# Mutating a minibinder against a CENP-V/GFA domain protein

The target is a CENP-V/GFA domain-containing protein from leotiomyceta.

Target sequence: MPSGGCFCGNVRISYQGEPKRKVRARPFYTTSFVSSKKANIRATQALCHCVDCRKISGSTYSTNILVAENDFTVSGSPKQISTTGENGNMITSYFCGDCGSTLWREGVGFPGLKIIKAGVMDDLYGLDNAKPEIEYYSERRVAWVPQIPGSDGMLKMGA

Starting binder: PSKLYREVEAALDKLLEALRAAAEDDDISDDEFDAVLDQNQALALGMYAYAGFQTNDMKDLQNLLDLVDDFYDKADKIEDEFDEKMERKRAAQ

In silico complex, binder last:
Amino acid sequence: MPSGGCFCGNVRISYQGEPKRKVRARPFYTTSFVSSKKANIRATQALCHCVDCRKISGSTYSTNILVAENDFTVSGSPKQISTTGENGNMITSYFCGDCGSTLWREGVGFPGLKIIKAGVMDDLYGLDNAKPEIEYYSERRVAWVPQIPGSDGMLKMGA
Amino acid sequence: PSKLYREVEAALDKLLEALRAAAEDDDISDDEFDAVLDQNQALALGMYAYAGFQTNDMKDLQNLLDLVDDFYDKADKIEDEFDEKMERKRAAQ
């Protein structure tokens, strides 16, 4: 399971990462299809170019890993701060009170999702192989930041 | 239903059409189908999250969650049909 944490290590997180698509092609099994309930939602990487993401990350954009809450675990005692997003919905940021690293966010606008800041993840190989598929607010991309090749333009509802 | 709901519904329907076309492609491999399925599910999740930035109407948000859940159920059925087709092809060798 992919894992990460804050700069000082006092807050740790993990999530279920790899999609289970290969499991559906099992050539051998001894159980009924009852156990094949596919509740797992694969983690998705997305960039966000909105102003809130720039300010919370201290970067020109944020890189996010969207995971289902049932696949997410945390250890340590993160602090939280709630703010109002651009649409008026409350969004809560979870951070380490000792070193200040923001680890994940969640909001009433997307119940059931945890939005992990990808940069806190430990495994660079995993990050390299999970290219962002989506760019939110792409019209706000800083001009010298190139679009990720192959990122999906079909999610231009806000771009 | 809201305008946002109809836009998300239309986009999810396009994803299901693409997934069904992939499942019906006689030349597609298991790995190629897996990639289409993974991307479609990721885009649906990203679409749900993005829609949550566009509205603060809690009924609309719940309806969107239900819509995404329905998408995953339909995608699971298409995946099951594909798996059955591929199993029949392997058994016929």

Nothing here is measured: every structure and every effect on binding is a prediction.

## Q41->W

Per the model, Q41->W probably leaves recognition of the target intact. The glutamine, on binder helix 2, has no lasting partner, while tryptophan rests against target R24. However, the binder moves and loses contacts with target L66, I41 and G158, which may cancel the gain. The starting design remains the parent.

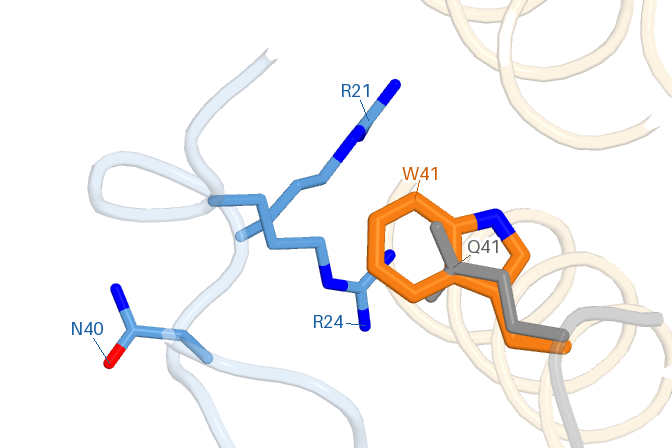
Q41->W near target R21, R24 and N40, with the old side chain gray, the new one orange and target residues blue. Each close-up shows one of several predicted models, with close polar atoms joined by dashes; the text counts only contacts that most of the models share.

## F53->M

With F53->M, the binder is expected to bind more tightly. Near the end of helix 2, methionine preserves phenylalanine's backbone hydrogen bond to target N87 and its contact with target F110, and also reaches target Y136. A flexible, nonpolar chain may fit these rings better, outweighing the bonds its neighbors lose to N87. This variant becomes the parent.

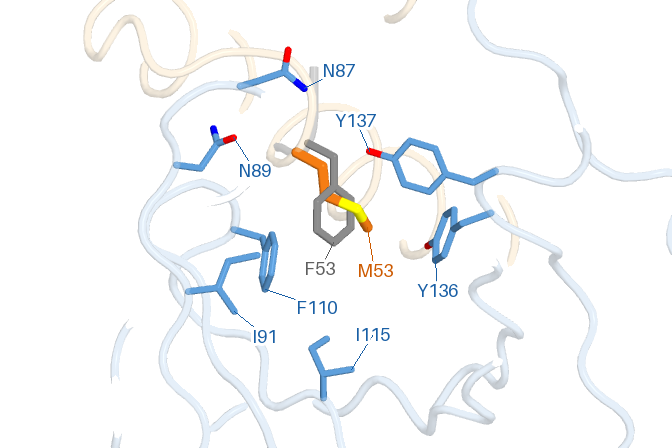
F53->M among target N87, F110, Y136 and Y137.

## Y48->L and F82->Y

On this prediction, Y48->L with F82->Y would make binding no different. On helix 2, leucine gives up tyrosine's contacts with target F33, F110 and L113 and its hydrogen bond to target P111. On helix 3, position 82 lets go of target R21. New packing elsewhere, including binder A49 against target F110, may compensate. Neither mutation is kept.

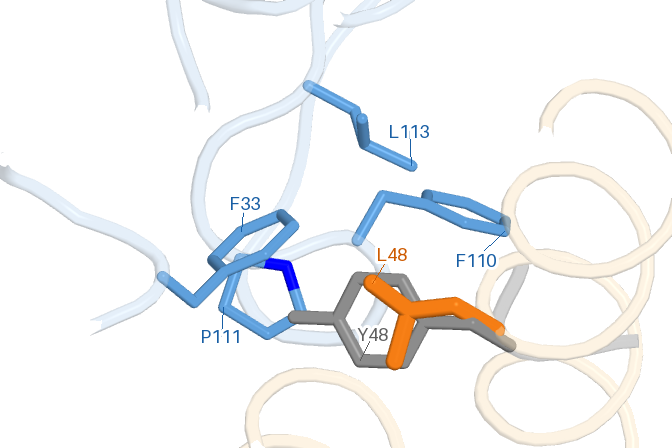
Y48->L beside target F33, F110, P111 and L113.

## L4->F

The model suggests that L4->F impairs recognition. Neither side chain engages the target from this helix 1 position, and the mixed gains and losses elsewhere offer no clear explanation. The larger ring might disturb the binder's own packing. L4 stays.

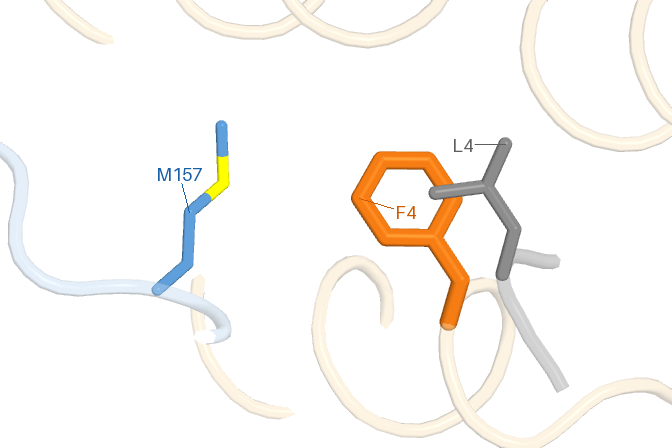
L4->F shown with target M157.

## Q41->R and A49->E

With Q41->R and A49->E, both on helix 2, the binder is expected to bind far less tightly. In the parent, Q41 leans on target R42, and A49 grazes target L66, F110, L113 and Y136. The variant cannot be placed reliably, so its contacts are unknown. Arginine could repel R42, and glutamate could bury a charge in a hydrophobic patch, but the two effects cannot be separated. Both are dropped.

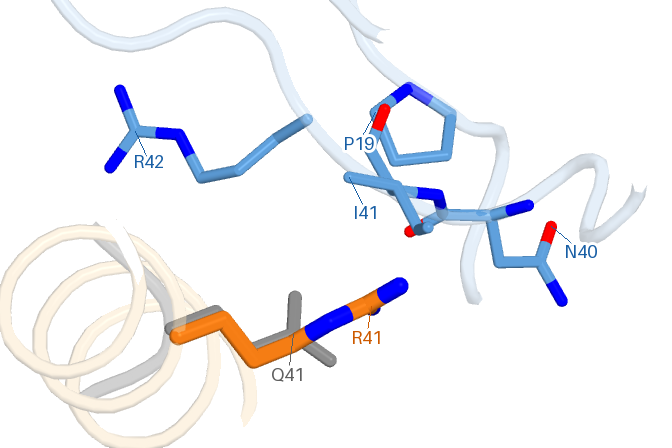
Q41->R, laid onto the parent's pose, near target N40, I41 and R42.

## E7->L

E7->L is predicted to make binding weaker. On helix 1, glutamate only brushes target M157, while leucine settles against target G158. Elsewhere, some contacts form, but binder M53 loses target F110 and binder D76 loses its salt bridge to target K38. Those losses may matter more than the gains. The parent keeps E7.

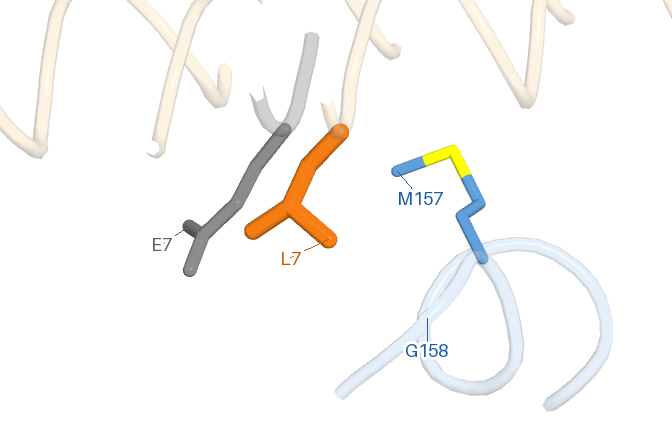
E7->L next to target M157 and G158.

## T55->Y

Per the model, T55->Y probably leaves recognition much as it is. In this binder loop, threonine's backbone hydrogen-bonds to target N89. Tyrosine's backbone bonds to target N87 instead, and the residue lies against target N89 and G109. The binder resettles, gaining a salt bridge to target R26 but losing contact with target F33 and V34, apparently an even trade. T55 stays.

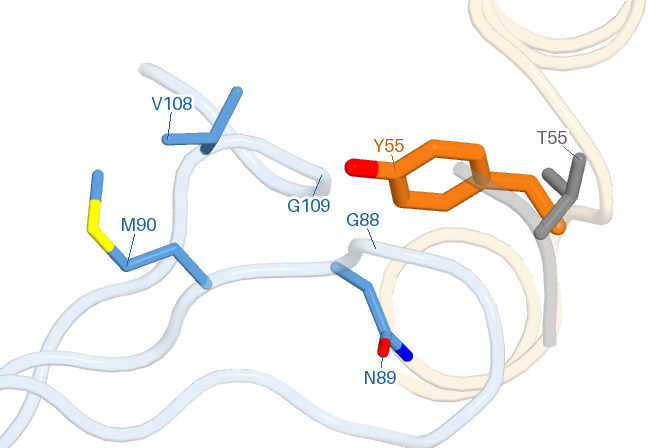
T55->Y alongside target G88, N89, V108 and G109.

## Y48->R

With Y48->R, tighter binding is expected. Arginine retains the hydrogen bond to the backbone of target P111 but sheds the ring's packing with target F33, F110 and L113. Meanwhile, binder A49 meets F110 and binder D38 forms a salt bridge with target R42. A slender hydrogen-bond donor may let helix 2 seat better than a bulky ring does. R48 joins the parent.

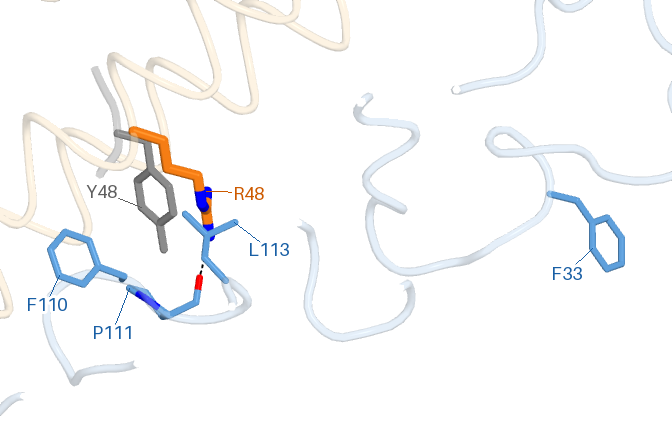
Y48->R with target F33, F110, P111 and L113.

## R48->V

On this prediction, R48->V would make binding much weaker. Valine loses the bond to target P111 and only skims target G109 and L113, and the binder changes position. The earlier leucine variant also lacks that bond without an evident net cost, so valine's short, branched shape, a poor fit for helices, may contribute. R48 is retained.

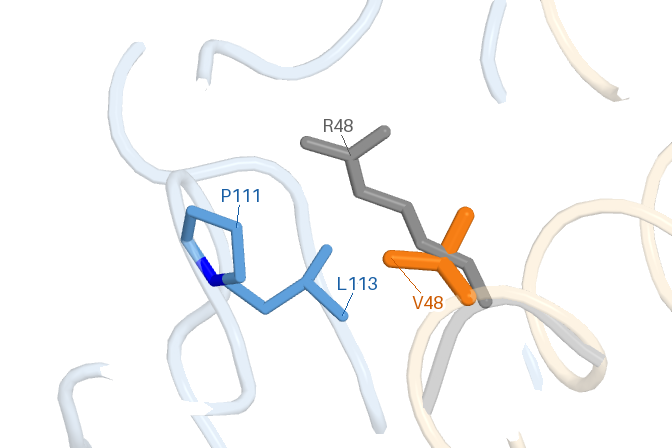
R48->V near target P111 and L113.

## Q39->R and A42->K

According to the model, Q39->R with A42->K probably enhances recognition. Both sit on helix 2. Where glutamine has no regular partner, arginine makes a salt bridge with target E133 and a hydrogen bond to the backbone of target G150. Lysine maintains alanine's contact with target T44, and binder L43 now reaches target D152. Positive charge plausibly suits this acidic area, though neither mutation is tested alone. Both carry forward.

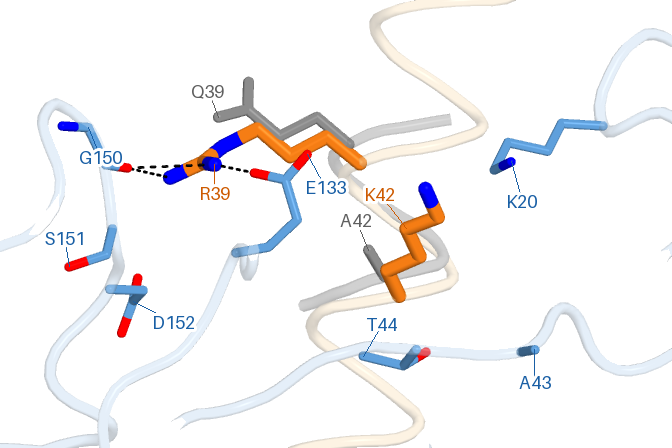
Q39->R and A42->K among target T44, E133, G150 and D152.

## M47->L

With M47->L, the binder is expected to bind just as tightly. Both residues lie against target M154 and L155 from helix 2, which suggests that either medium-sized hydrophobic side chain can do the job. The parent keeps M47.

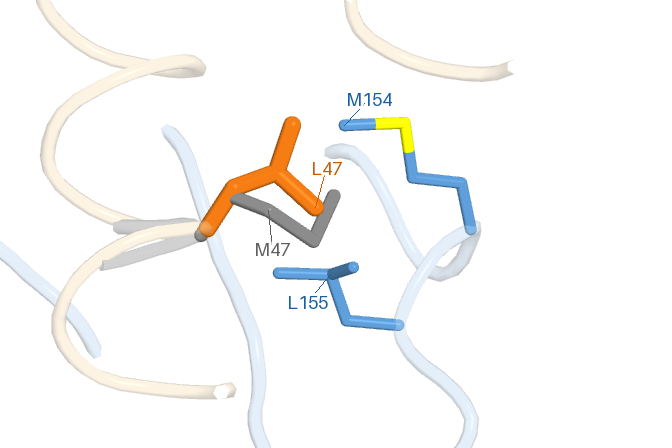
M47->L beside target M154 and L155.

## F33->D and E79->W

Together, F33->D and E79->W are predicted to weaken binding. Binder F33, on helix 2, lightly touches target R24, and binder E79, on helix 3, meets target K22. Neither replacement holds a contact. Removing an acid near these basic residues may hurt, as may swapping a ring that could support the binder's fold for a charge. Neither is adopted.

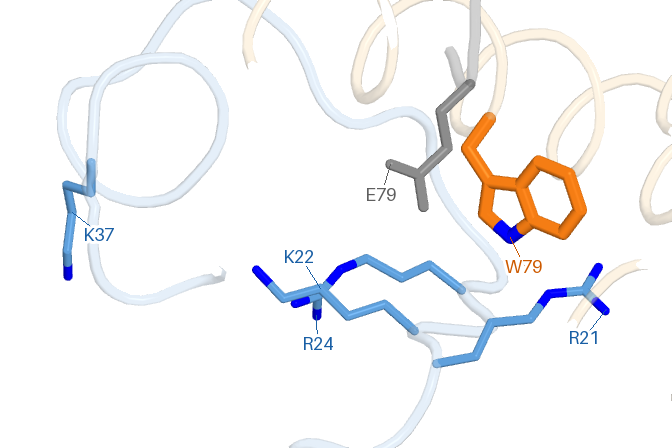
E79->W near target R21, K22, R24 and K37.

## Y50->I

Per the model, Y50->I probably impairs recognition severely. From helix 2, tyrosine spans target M154, L155 and M157. Isoleucine keeps M157 and touches target Y136 but leaves M154 and L155, while binder L43 parts from target D152. A broad ring seems to cover this hydrophobic stretch better than a compact, branched chain. Y50 stays.

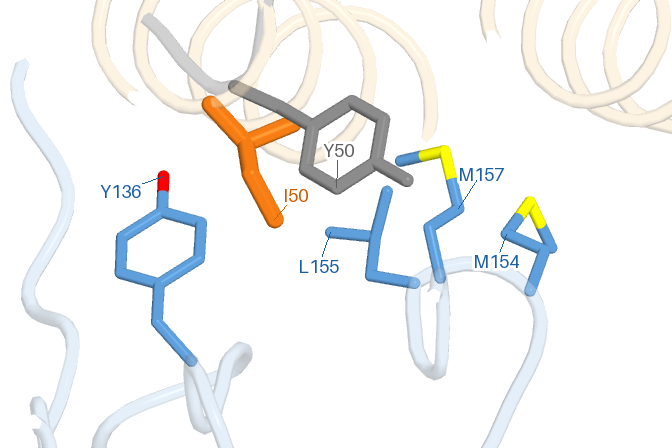
Y50->I among target Y136, M154, L155 and M157.

## M53->H

With M53->H, far weaker binding is expected. Histidine retains methionine's contacts with target N87, F110 and Y136 and even adds target Y137, but binder R39 loses its bond to target G150. A rigid, polar ring may sit poorly among these aromatics, consistent with the model also preferring flexible methionine to phenylalanine. M53 remains.

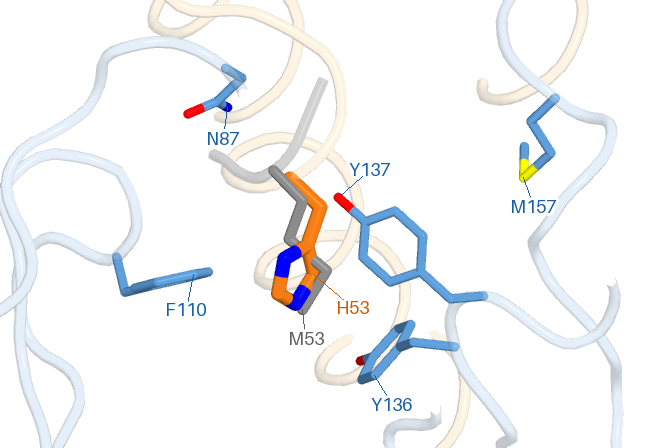
M53->H with target N87, F110, Y136 and Y137.

## L43->N

On this prediction, L43->N would make binding weaker. Leucine, midway along helix 2, nestles against target I134, D152 and M154, whereas asparagine holds only M154. The polar amide is probably a poor substitute for a hydrocarbon next to I134. The parent keeps L43.

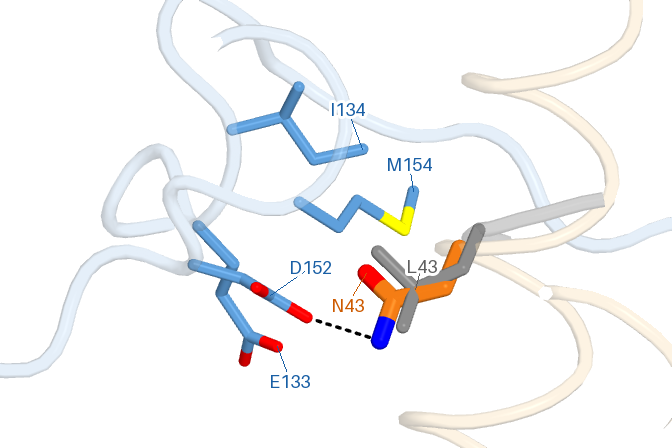
L43->N near target E133, I134, D152 and M154.

## L65->I

The model indicates that L65->I probably enhances recognition. Both isomers touch target P111 from helix 3, so the local contact does not explain the gain. The altered branching may nudge neighboring helix 2, where Q54 gains a hydrogen bond to target Y137, although M47 and Y50 lose some packing. I65 is kept.

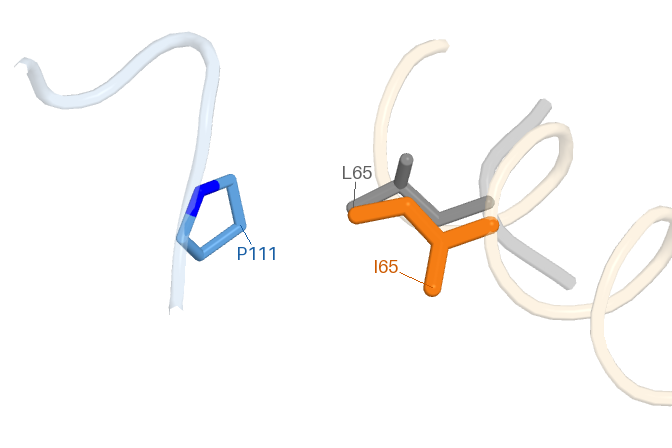
L65->I beside target P111.

## The resulting design

The best design combines Q39->R, A42->K, Y48->R, F53->M and L65->I. It is predicted to bind far better than the start, and its interface is modelled with confidence.

Final binder: PSKLYREVEAALDKLLEALRAAAEDDDISDDEFDAVLDRNQKLALGMRAYAGMQTNDMKDLQNLIDLVDDFYDKADKIEDEFDEKMERKRAAQ

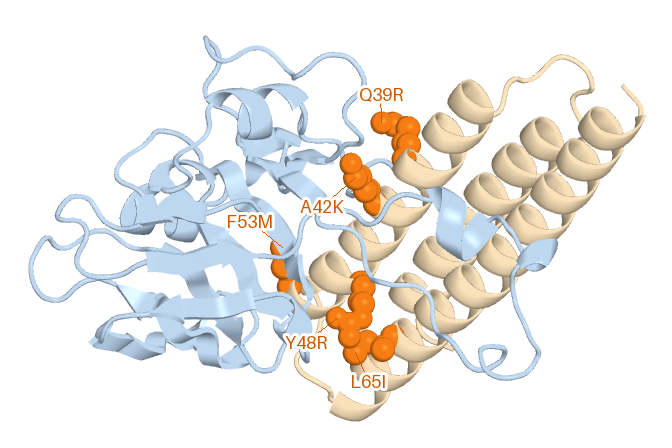
The whole complex, with the target pale blue, the binder pale orange and side chains that differ from the start as orange spheres.

## What this target wants from a binder

The predictions favor an interface carried by binder helix 2, with a hydrophobic center. They prefer leucine at 43 against target I134, a broad aromatic at 50 against target M154 and L155, and flexible methionine at 53 against target F110 and Y136. Position 47 accepts methionine or leucine. Binder L45 and the small A49 complete this face, though neither is varied alone.

Around that center, the model favors arginine at binder position 48 and isoleucine at 65, both meeting target P111. It also favors the basic pair R39 and K42, which in the final design form salt bridges with target E133 and E18, respectively. Binder acids D34, E79 and D83 pair with target R21, while the backbone at the end of helix 2 and in the following loop bonds to target N87 and N89.

The predictions argue against valine at 48, isoleucine at 50, and polar replacements such as asparagine at 43 or histidine at 53. They also disfavor pairing R41 with E49 or D33 with W79, and putting F4 or L7 on helix 1. Across these variants, a side chain's shape and polarity appear to be a better guide than how many target residues it touches.